Fitting a nanobody loop to a charged isomerase surface

How does a loop hold on to a surface that mixes positive charges, nonpolar side chains and exposed strand backbone? Each asks for different chemistry, and every polar group that gets buried needs a replacement for the water it loses. This is the problem posed by our site on (4S)-4-hydroxy-5-phosphonooxypentane-2,3-dione isomerase from Alphaproteobacteria.

The target sequence is: MLIQMVNIKVKEGHAAEFLEAFRINYEGTRSEPGNLRFDVLRDPQDENTFLIYEVFRSAEALEDHRRTEHYKECVRIIDPILAGPRTKVYYNAEMADFL

The starting binder is a 126-residue nanobody: EVQLVESGGGLVQPGGSLRLSCAASGFTISDYDVSWVRQAPGKGLEWIGRISYRGTTYYNPSLKSLVTISRDNSKNTLYLQMNSLRAEDTATYYCARDLEVVENLPEPLLELLEYWGQGTTVTVSS

Predicted complex (target, then binder):
């Protein structure tokens, strides 16, 4: 089980472009057999800051996700509009609906 | 495009020292965590250590006394200083980076490191 919280900040004026790219990635990712959760969340105090709550069955499932066309296309679109490096933290599941 | 190029490998005698370089392009080295990883012939990958974007170094505890990681931001370059080299330190040495900055693990998940150099080979012969 691999759980990651990915923090993404986009350049001012680019949030709609970010969300459109992630809508496609979201739909593709939710079809992957190794994906258990893929939530796109926005900071209520900063419209340009997002948290992607991601759960994969394994590190191998995340590697498979990174090889998909929907992932690669999303990264290609968002890289030029990032306000800084994407960051992430890992967690262990103690109590969760996907268990 | 993100590229990492290692250099400074070669043949060295036991007890010797060597400094490896990793030249980064396509990103600013001080914005990311960058690791040194090695692979001895016929062995798996072994994480050596990393320098965080803030400049904090983390080391594999078994190698900590033998290595020092530093960077020169003006040259966009990472360094690995190795001392008191032994035959078991013969390996290909890589620098590597994740797609994201991982904030809560000292050691990266090696299978998830996305960007790798081609490596530089160090041979310690006795």
């Amino acid at each position: 089980m691999l759980i990651q919280m990915v923090n993404i900040k986009v350049k001012e004026g680019h949030a709609a472009e970010f969300l459109e790219a992630f809508r496609i990635n979201y739909e593709g990712t939710r079809s992957e057999p190794g994906n258990l959760r893929f939530d796109v969340l926005r900071d209520p105090q900063d419209e340009n800051t997002f948290l992607i709550y991601e759960v994969f069955r394994s590190a191998e499932a995340l590697e498979d996700h990174r090889r998909t066309e929907h992932y690669k296309e999303c990264v290609r679109i968002i890289d030029p509009i990032l306000a800084g490096p994407r960051t992430k933290v890992y967690y262990n599941a103690e109590m969760a609906d996907f268990l | 495009e993100v590229q990492l190029v290692e250099s400074g490998g070669g043949l060295v005698q036991p007890g010797g020292s060597l400094r490896l370089s990793c030249a980064a392009s396509g990103f600013t080295i001080s914005d990311y965590d960058v690791s040194w990883v090695r692979q001895a012939p016929g062995k798996g990958l072994e994480w050596i250590g990393r320098i965080s974007y803030r400049g904090t170094t983390y080391y594999n505890p078994s190698l900590k006394s033998l290595v020092t990681i530093s960077r020169d931001n003006s040259k966009n370059t990472l360094y690995l200083q190795m001392n008191s080299l032994r035959a078991e330190d013969t390996a290909t040495y890589y620098c590597a980076r994740d797609l994201e900055v991982v904030e809560n693990l000292p050691e990266p998940l090696l299978e998830l490191l996305e960007y790798w150099g081609q490596g530089t080979t160090v041979t310690v012969s006795s």

All structures and outcomes here are computed predictions, untested by experiment. Residues are numbered sequentially along each chain, without an antibody numbering scheme.

At the start, the binder's CDR3 loop runs along the target strand from T87 to Y90 and reaches the helical residues A59, L62 and R66. In CDR1, binder Y32 rests on target P85. Each trial edits the best design so far, called the template, and edits lie in CDR3 unless noted.

Q: Trial 1 is D98N+N104D+L105I. Binder D98 forms salt bridges with target R66 and K88, N104 touches target V89 and hydrogen-bonds to the backbone of Y90, and L105 leans on Y90. What follows from these edits?

A: The variant underperforms badly in silico, and its position on the target is uncertain. The edits preserve size while moving a negative charge and changing a branch point, but this trial cannot divide the blame among them.

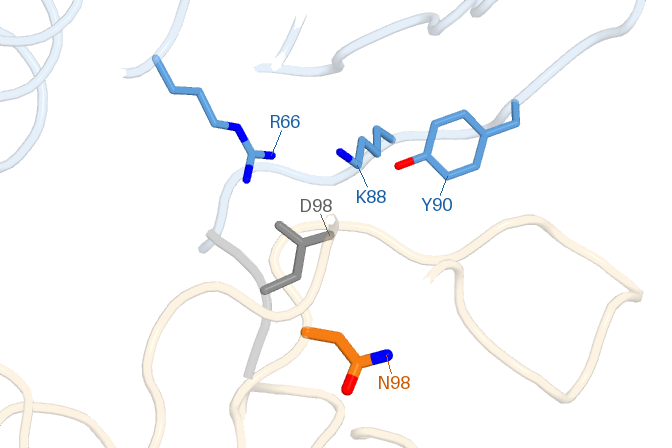
Binder D98N, laid onto the earlier design's pose, with the old side chain gray, the new one orange and target R66, K88 and Y90 blue. Each close-up shows one of several predicted models, with close polar atoms joined by dashes; a bond that most other predictions lack is treated as absent in the text.

Q: Trial 2 is D98K alone. What happens when the acid paired with target R66 and K88 becomes a base?

A: The edit is computed to be strongly unfavorable, and no reliable binding arrangement emerges. Lysine probably replaces attraction to these positive residues with repulsion.

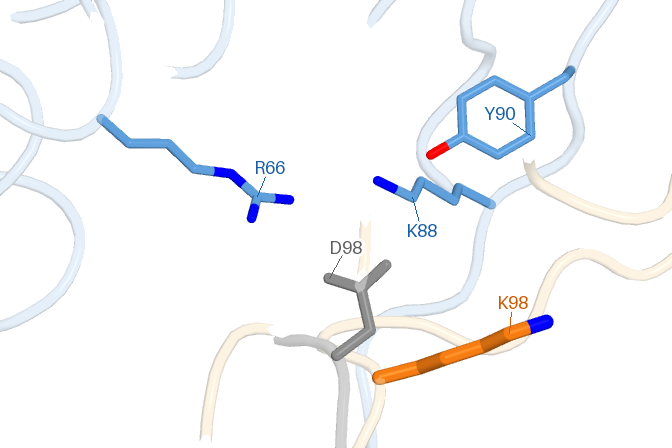
Binder D98K, laid onto the earlier design's pose, beside target R66, K88 and Y90.

Q: Trial 3 is N104T. The asparagine contacts target V89 and the backbone of Y90. How does another small polar residue compare?

A: It underperforms in silico, leaving no dependable pose. Threonine is shorter and branches close to the backbone, so it may be unable to reproduce the amide's hydrogen bond.

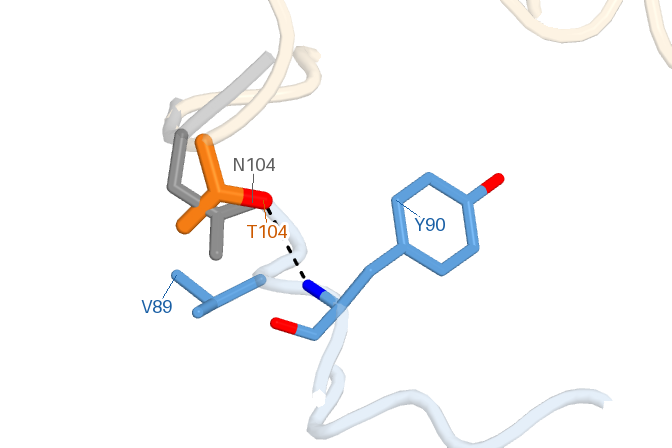
Binder N104T beside target V89 and Y90.

Q: Trial 4 is L99D. The leucine lies against target R66. What does an acid do here?

A: It outperforms the start in silico and becomes the template. D99 only grazes target Y71 and R86. Elsewhere, binder Y53 and V101 replace Y32 against target P85, D98 loses its bridge to K88, and E100 leaves T87. The gain may come from this resettling, since the contacts of D99 itself do not explain it.

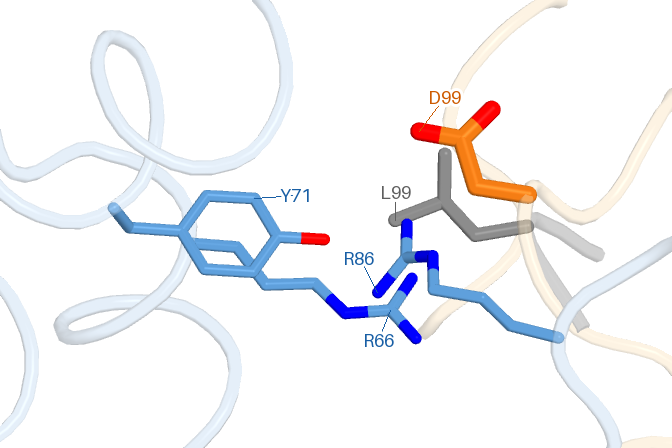
Binder L99D with target R66, Y71 and R86.

Q: Trial 5 adds V102D to the template carrying D99. The valine sits against target K88 and Y90. How does an acid fare beside that lysine?

A: The edit is computed to be unfavorable. D102 keeps the Y90 contact but loses K88, although binder D98 regains its K88 bridge, E103 reaches target V89 and L109 reaches target L2. One possibility is that negative charge is becoming crowded in a loop that already has D98, D99 and E100.

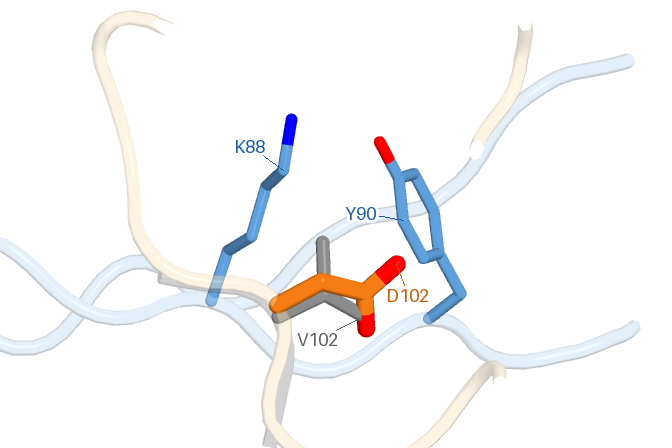
Binder V102D next to target K88 and Y90.

Q: Trial 6 is E100W. In the template, the glutamate touches target V6 and forms salt bridges with R66, R86 and K88. What does a large aromatic ring bring?

A: The variant underperforms in silico. W100 still lies against V6, R86 and K88, but the salt bridges are gone. Either lost charge or added bulk could be responsible.

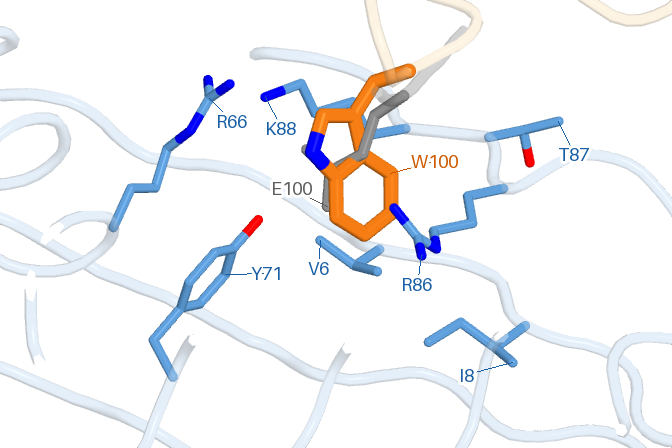
Binder E100W among target V6, R66, R86 and K88.

Q: Trial 7 is L110I+E111W+L112G. L110 has no lasting target contact, E111 touches target A59 and E63, and L112 rests on target L62 while its backbone hydrogen-bonds to R66. What is the result?

A: The combination is computed to be highly unfavorable, and the binder cannot be placed reliably. Glycine removes a nonpolar contact and loosens the backbone, while tryptophan may crowd the helix. Neither effect is isolated.

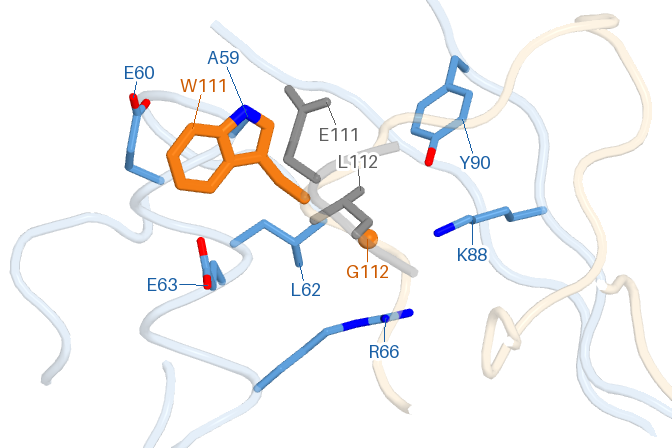
Binder L112G and E111W near target A59, L62, E63 and R66.

Q: Trial 8 is R54A+E111W+L112G. The same helix-facing residues change, now with binder R54 in CDR2, which makes no persistent target contact. How does this version do?

A: It too underperforms by a wide margin in silico, with no trustworthy pose. Suspicion falls on the shared pair, E111W+L112G, though we cannot separate its members.

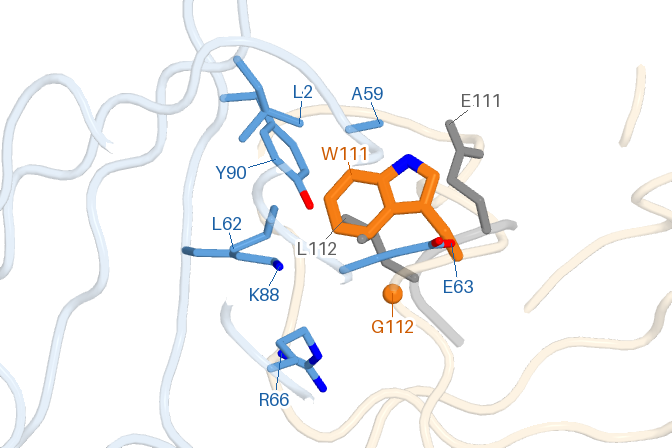
Binder E111W and L112G with target L2, A59, L62, E63 and R66.

Q: Trial 9 is L112P. The leucine meets target L62 with its side chain and R66 with its backbone. What does proline make of that position?

A: It is computed to be unfavorable. The backbone hydrogen bond survives and binder L109 picks up target L2, but the L62 contact disappears. Leucine's nonpolar reach probably matters, which would also fit the glycine variants.

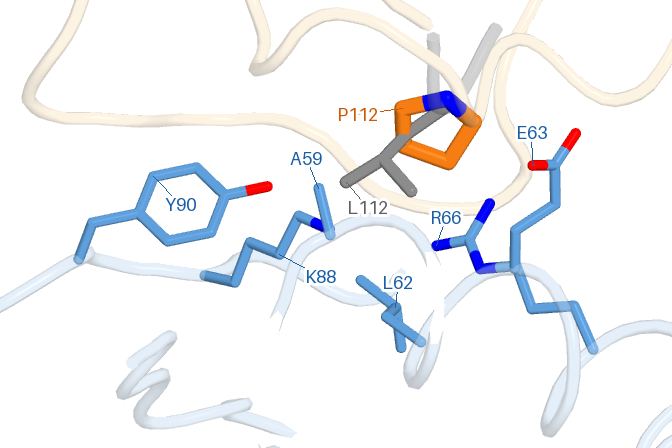
Binder L112P facing target L62, E63 and R66.

Q: Trial 10 is E100Y, replacing the glutamate that bridges target R66, R86 and K88. How does a ring with a hydroxyl perform?

A: Tyrosine underperforms in silico. It touches target V6, R66, R86 and K88 and hydrogen-bonds to R86, yet these contacts apparently fail to offset its bulk or the missing charge.

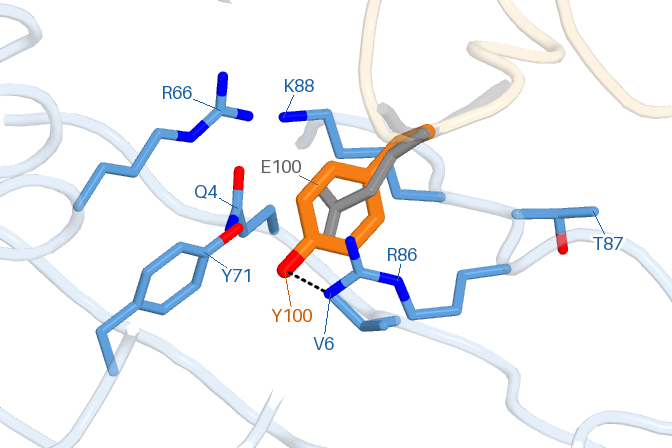
Binder E100Y among target V6, R66, R86 and K88.

Q: Trial 11 is N104D alone. The amide lies by target V89 and bonds to the Y90 backbone. What happens with an acid of nearly the same shape?

A: The edit is computed to be very unfavorable, and the pose becomes uncertain. Asparagine's side chain can donate a hydrogen bond, whereas charged aspartate's cannot. Together with the threonine result, this suggests a need for a precisely placed donor.

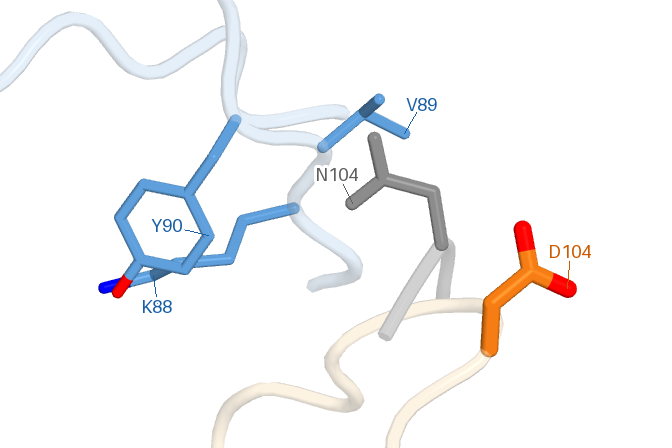
Binder N104D alongside target K88, V89 and Y90.

Q: Trial 12 is E100A. What if the side chain bridging target R66, R86 and K88 is cut back to a methyl group?

A: The variant performs about equally in silico, and the template keeps E100. A100 touches target R86, T87 and K88. Binder D98 gains bonds to K88 and Y90, binder Y32 replaces Y53 on target P85, and L112 leaves target L62. The charge at 100 thus seems dispensable, perhaps because D98 compensates, and bulk becomes the likelier problem with the aromatics.

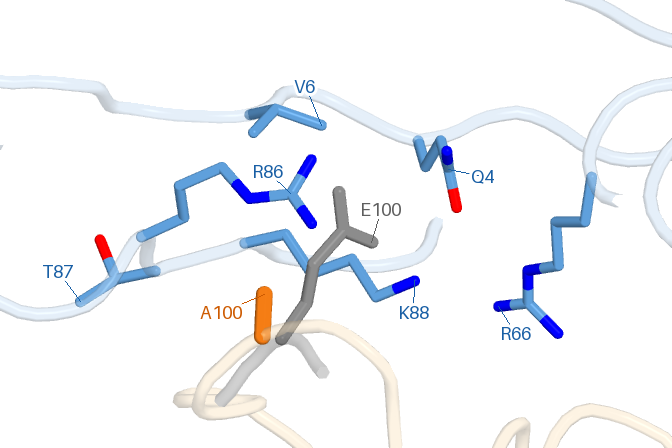
Binder E100A with target R66, R86, T87 and K88.

Q: Trial 13 applies N104T to the template carrying D99. The asparagine still contacts target V89 and the Y90 backbone. How does threonine fare in this setting?

A: It underperforms severely in silico, again without a reliable pose. In both backgrounds, the hydroxyl appears to be a poor substitute for the amide.

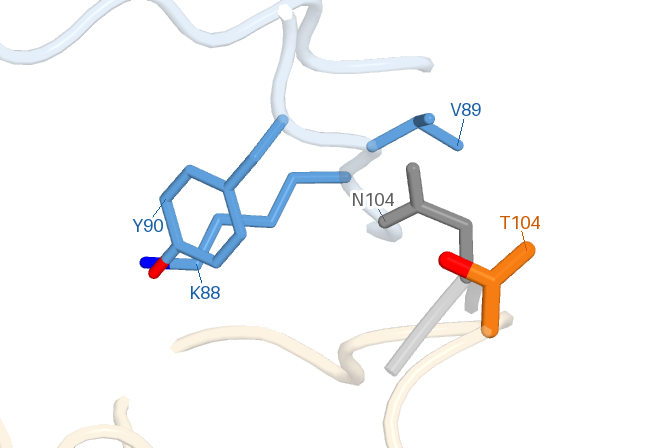
Binder N104T alongside target K88, V89 and Y90.

Q: Trial 14 is E114D. This glutamate has no consistent target contact in the template. What does shortening it do?

A: The edit is computed to be roughly neutral and is not kept. D114 forms a salt bridge with target R66, which may add little because that arginine already has an acidic partner.

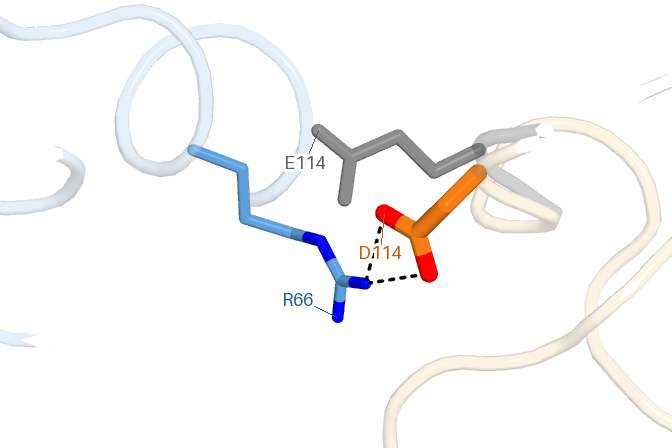
Binder E114D beside target R66.

Q: Trial 15 is E111A. The glutamate lies against target A59 and E63. What comes of trimming it?

A: The edit is computed to be favorable, so the template now carries D99 and A111. Alanine keeps the E63 contact and gives up A59. The likely benefit is relief from holding one negative side chain against another.

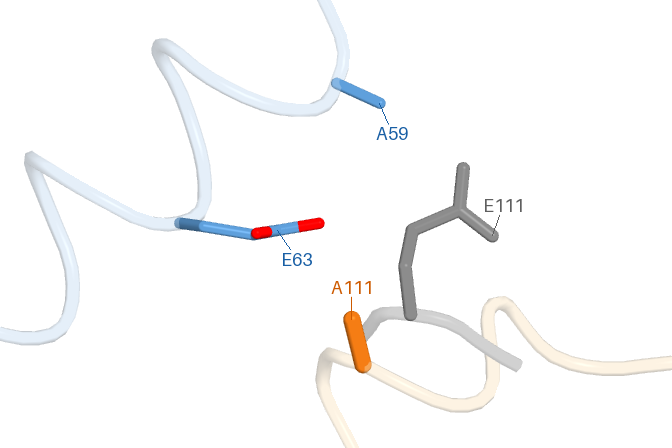
Binder E111A facing target A59 and E63.

Q: Trial 16 is D99L+V102D+L105M. D99 only brushes target R86, V102 contacts target K88 and Y90, and L105 also rests on Y90. How do these edits fare together?

A: The variant outperforms the template in silico, and all three edits are carried forward. L99 lies against target R66 and Y71, while D102 and M105 both touch Y90. Binder D98 gains bridges to R66 and K88 as E100 loses its bridge to R66, and binder Y32 takes over target P85 from Y53 and V101. The acid at 102 may be easier to accommodate once 99 is neutral, but this trial credits no single edit.

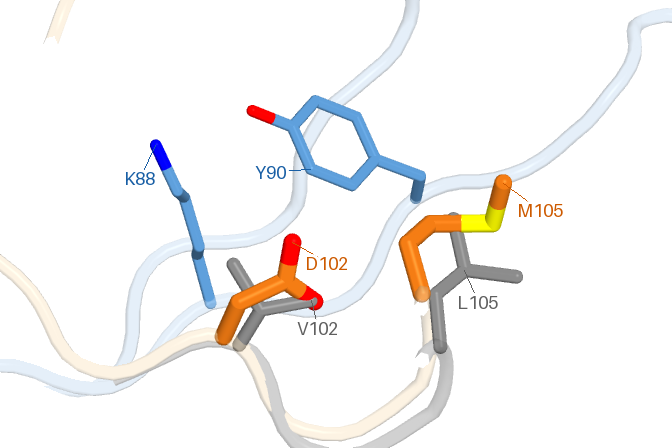
Binder V102D and L105M with target K88 and Y90.

Q: Trial 17 is V101W+D102M+M105E. V101 touches target T87 and pairs its backbone with those of R86 and K88, while D102 and M105 contact target Y90. What is the effect?

A: The set is computed to be strongly unfavorable, with no convincing placement on the target. Tryptophan might disrupt the backbone pairing, and glutamate might suit the Y90 ring less well than methionine does, but the causes remain entangled.

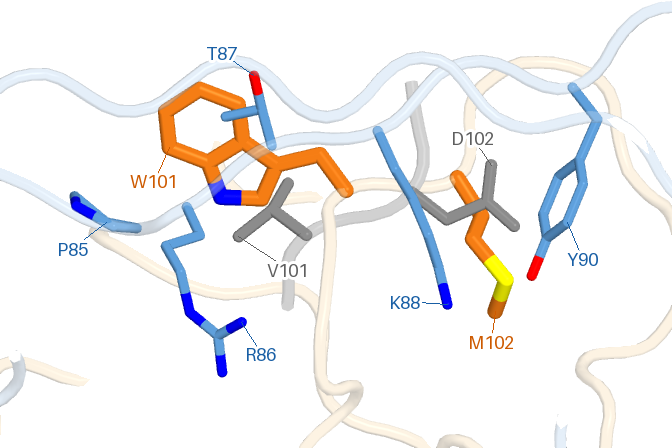
Binder V101W and D102M, laid onto the earlier design's pose, with target R86, T87, K88 and Y90.

Q: Trial 18 applies L99D to the template carrying D102, M105 and A111. The leucine now contacts target R66 and Y71. What does aspartate do in this company?

A: It underperforms heavily in silico, so L99 stays. D99 makes only glancing contact with target R66 and R86. Binder Y53 displaces Y32 on target P85, E100 gains target V6 and a bridge to R66, and E103 no longer packs against K88. The same edit helps in trial 4, so context matters. Both here and in trial 5, combining D99 with D102 is costly, possibly through repulsion within the loop.

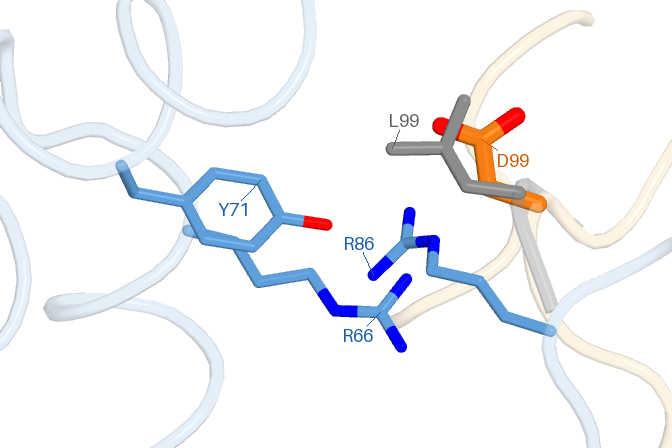
Binder L99D near target R66, Y71 and R86.

The best design overall comes from trial 16. It differs from the start by V102D+L105M+E111A, outperforms it greatly in silico, and has a confidently predicted interface.

Its sequence is: EVQLVESGGGLVQPGGSLRLSCAASGFTISDYDVSWVRQAPGKGLEWIGRISYRGTTYYNPSLKSLVTISRDNSKNTLYLQMNSLRAEDTATYYCARDLEVDENMPEPLLALLEYWGQGTTVTVSS

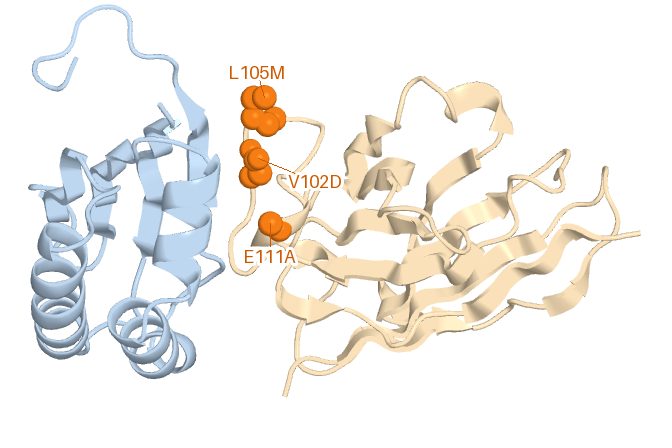
The whole final complex, with the target pale blue, the binder pale orange and the side chains of V102D, L105M and E111A as orange spheres.

So what does this target want from a binder? The predictions favor a CDR3 that pairs with the target's backbone at R86 and K88 through V101 and E103, and that presents asparagine at 104 to the backbone of Y90. They favor an acid at 98 facing target R66 and K88, while position 100 accepts either glutamate or alanine. Against the helical surface, they prefer leucine at 112 on target L62 and a small neutral residue at 111 beside target E63. Leucine at 99, lying on target R66 and Y71, is preferred when D102 and M105 cover Y90, although the separate benefits of those two are unresolved.

The predictions argue against lysine at 98, aromatic bulk at 100, threonine or aspartate at 104, proline at 112, the pair E111W+L112G, and acids at both 99 and 102. Even on a surface this rich in positive charge, the predicted value of an acid depends on where it sits and which residues surround it.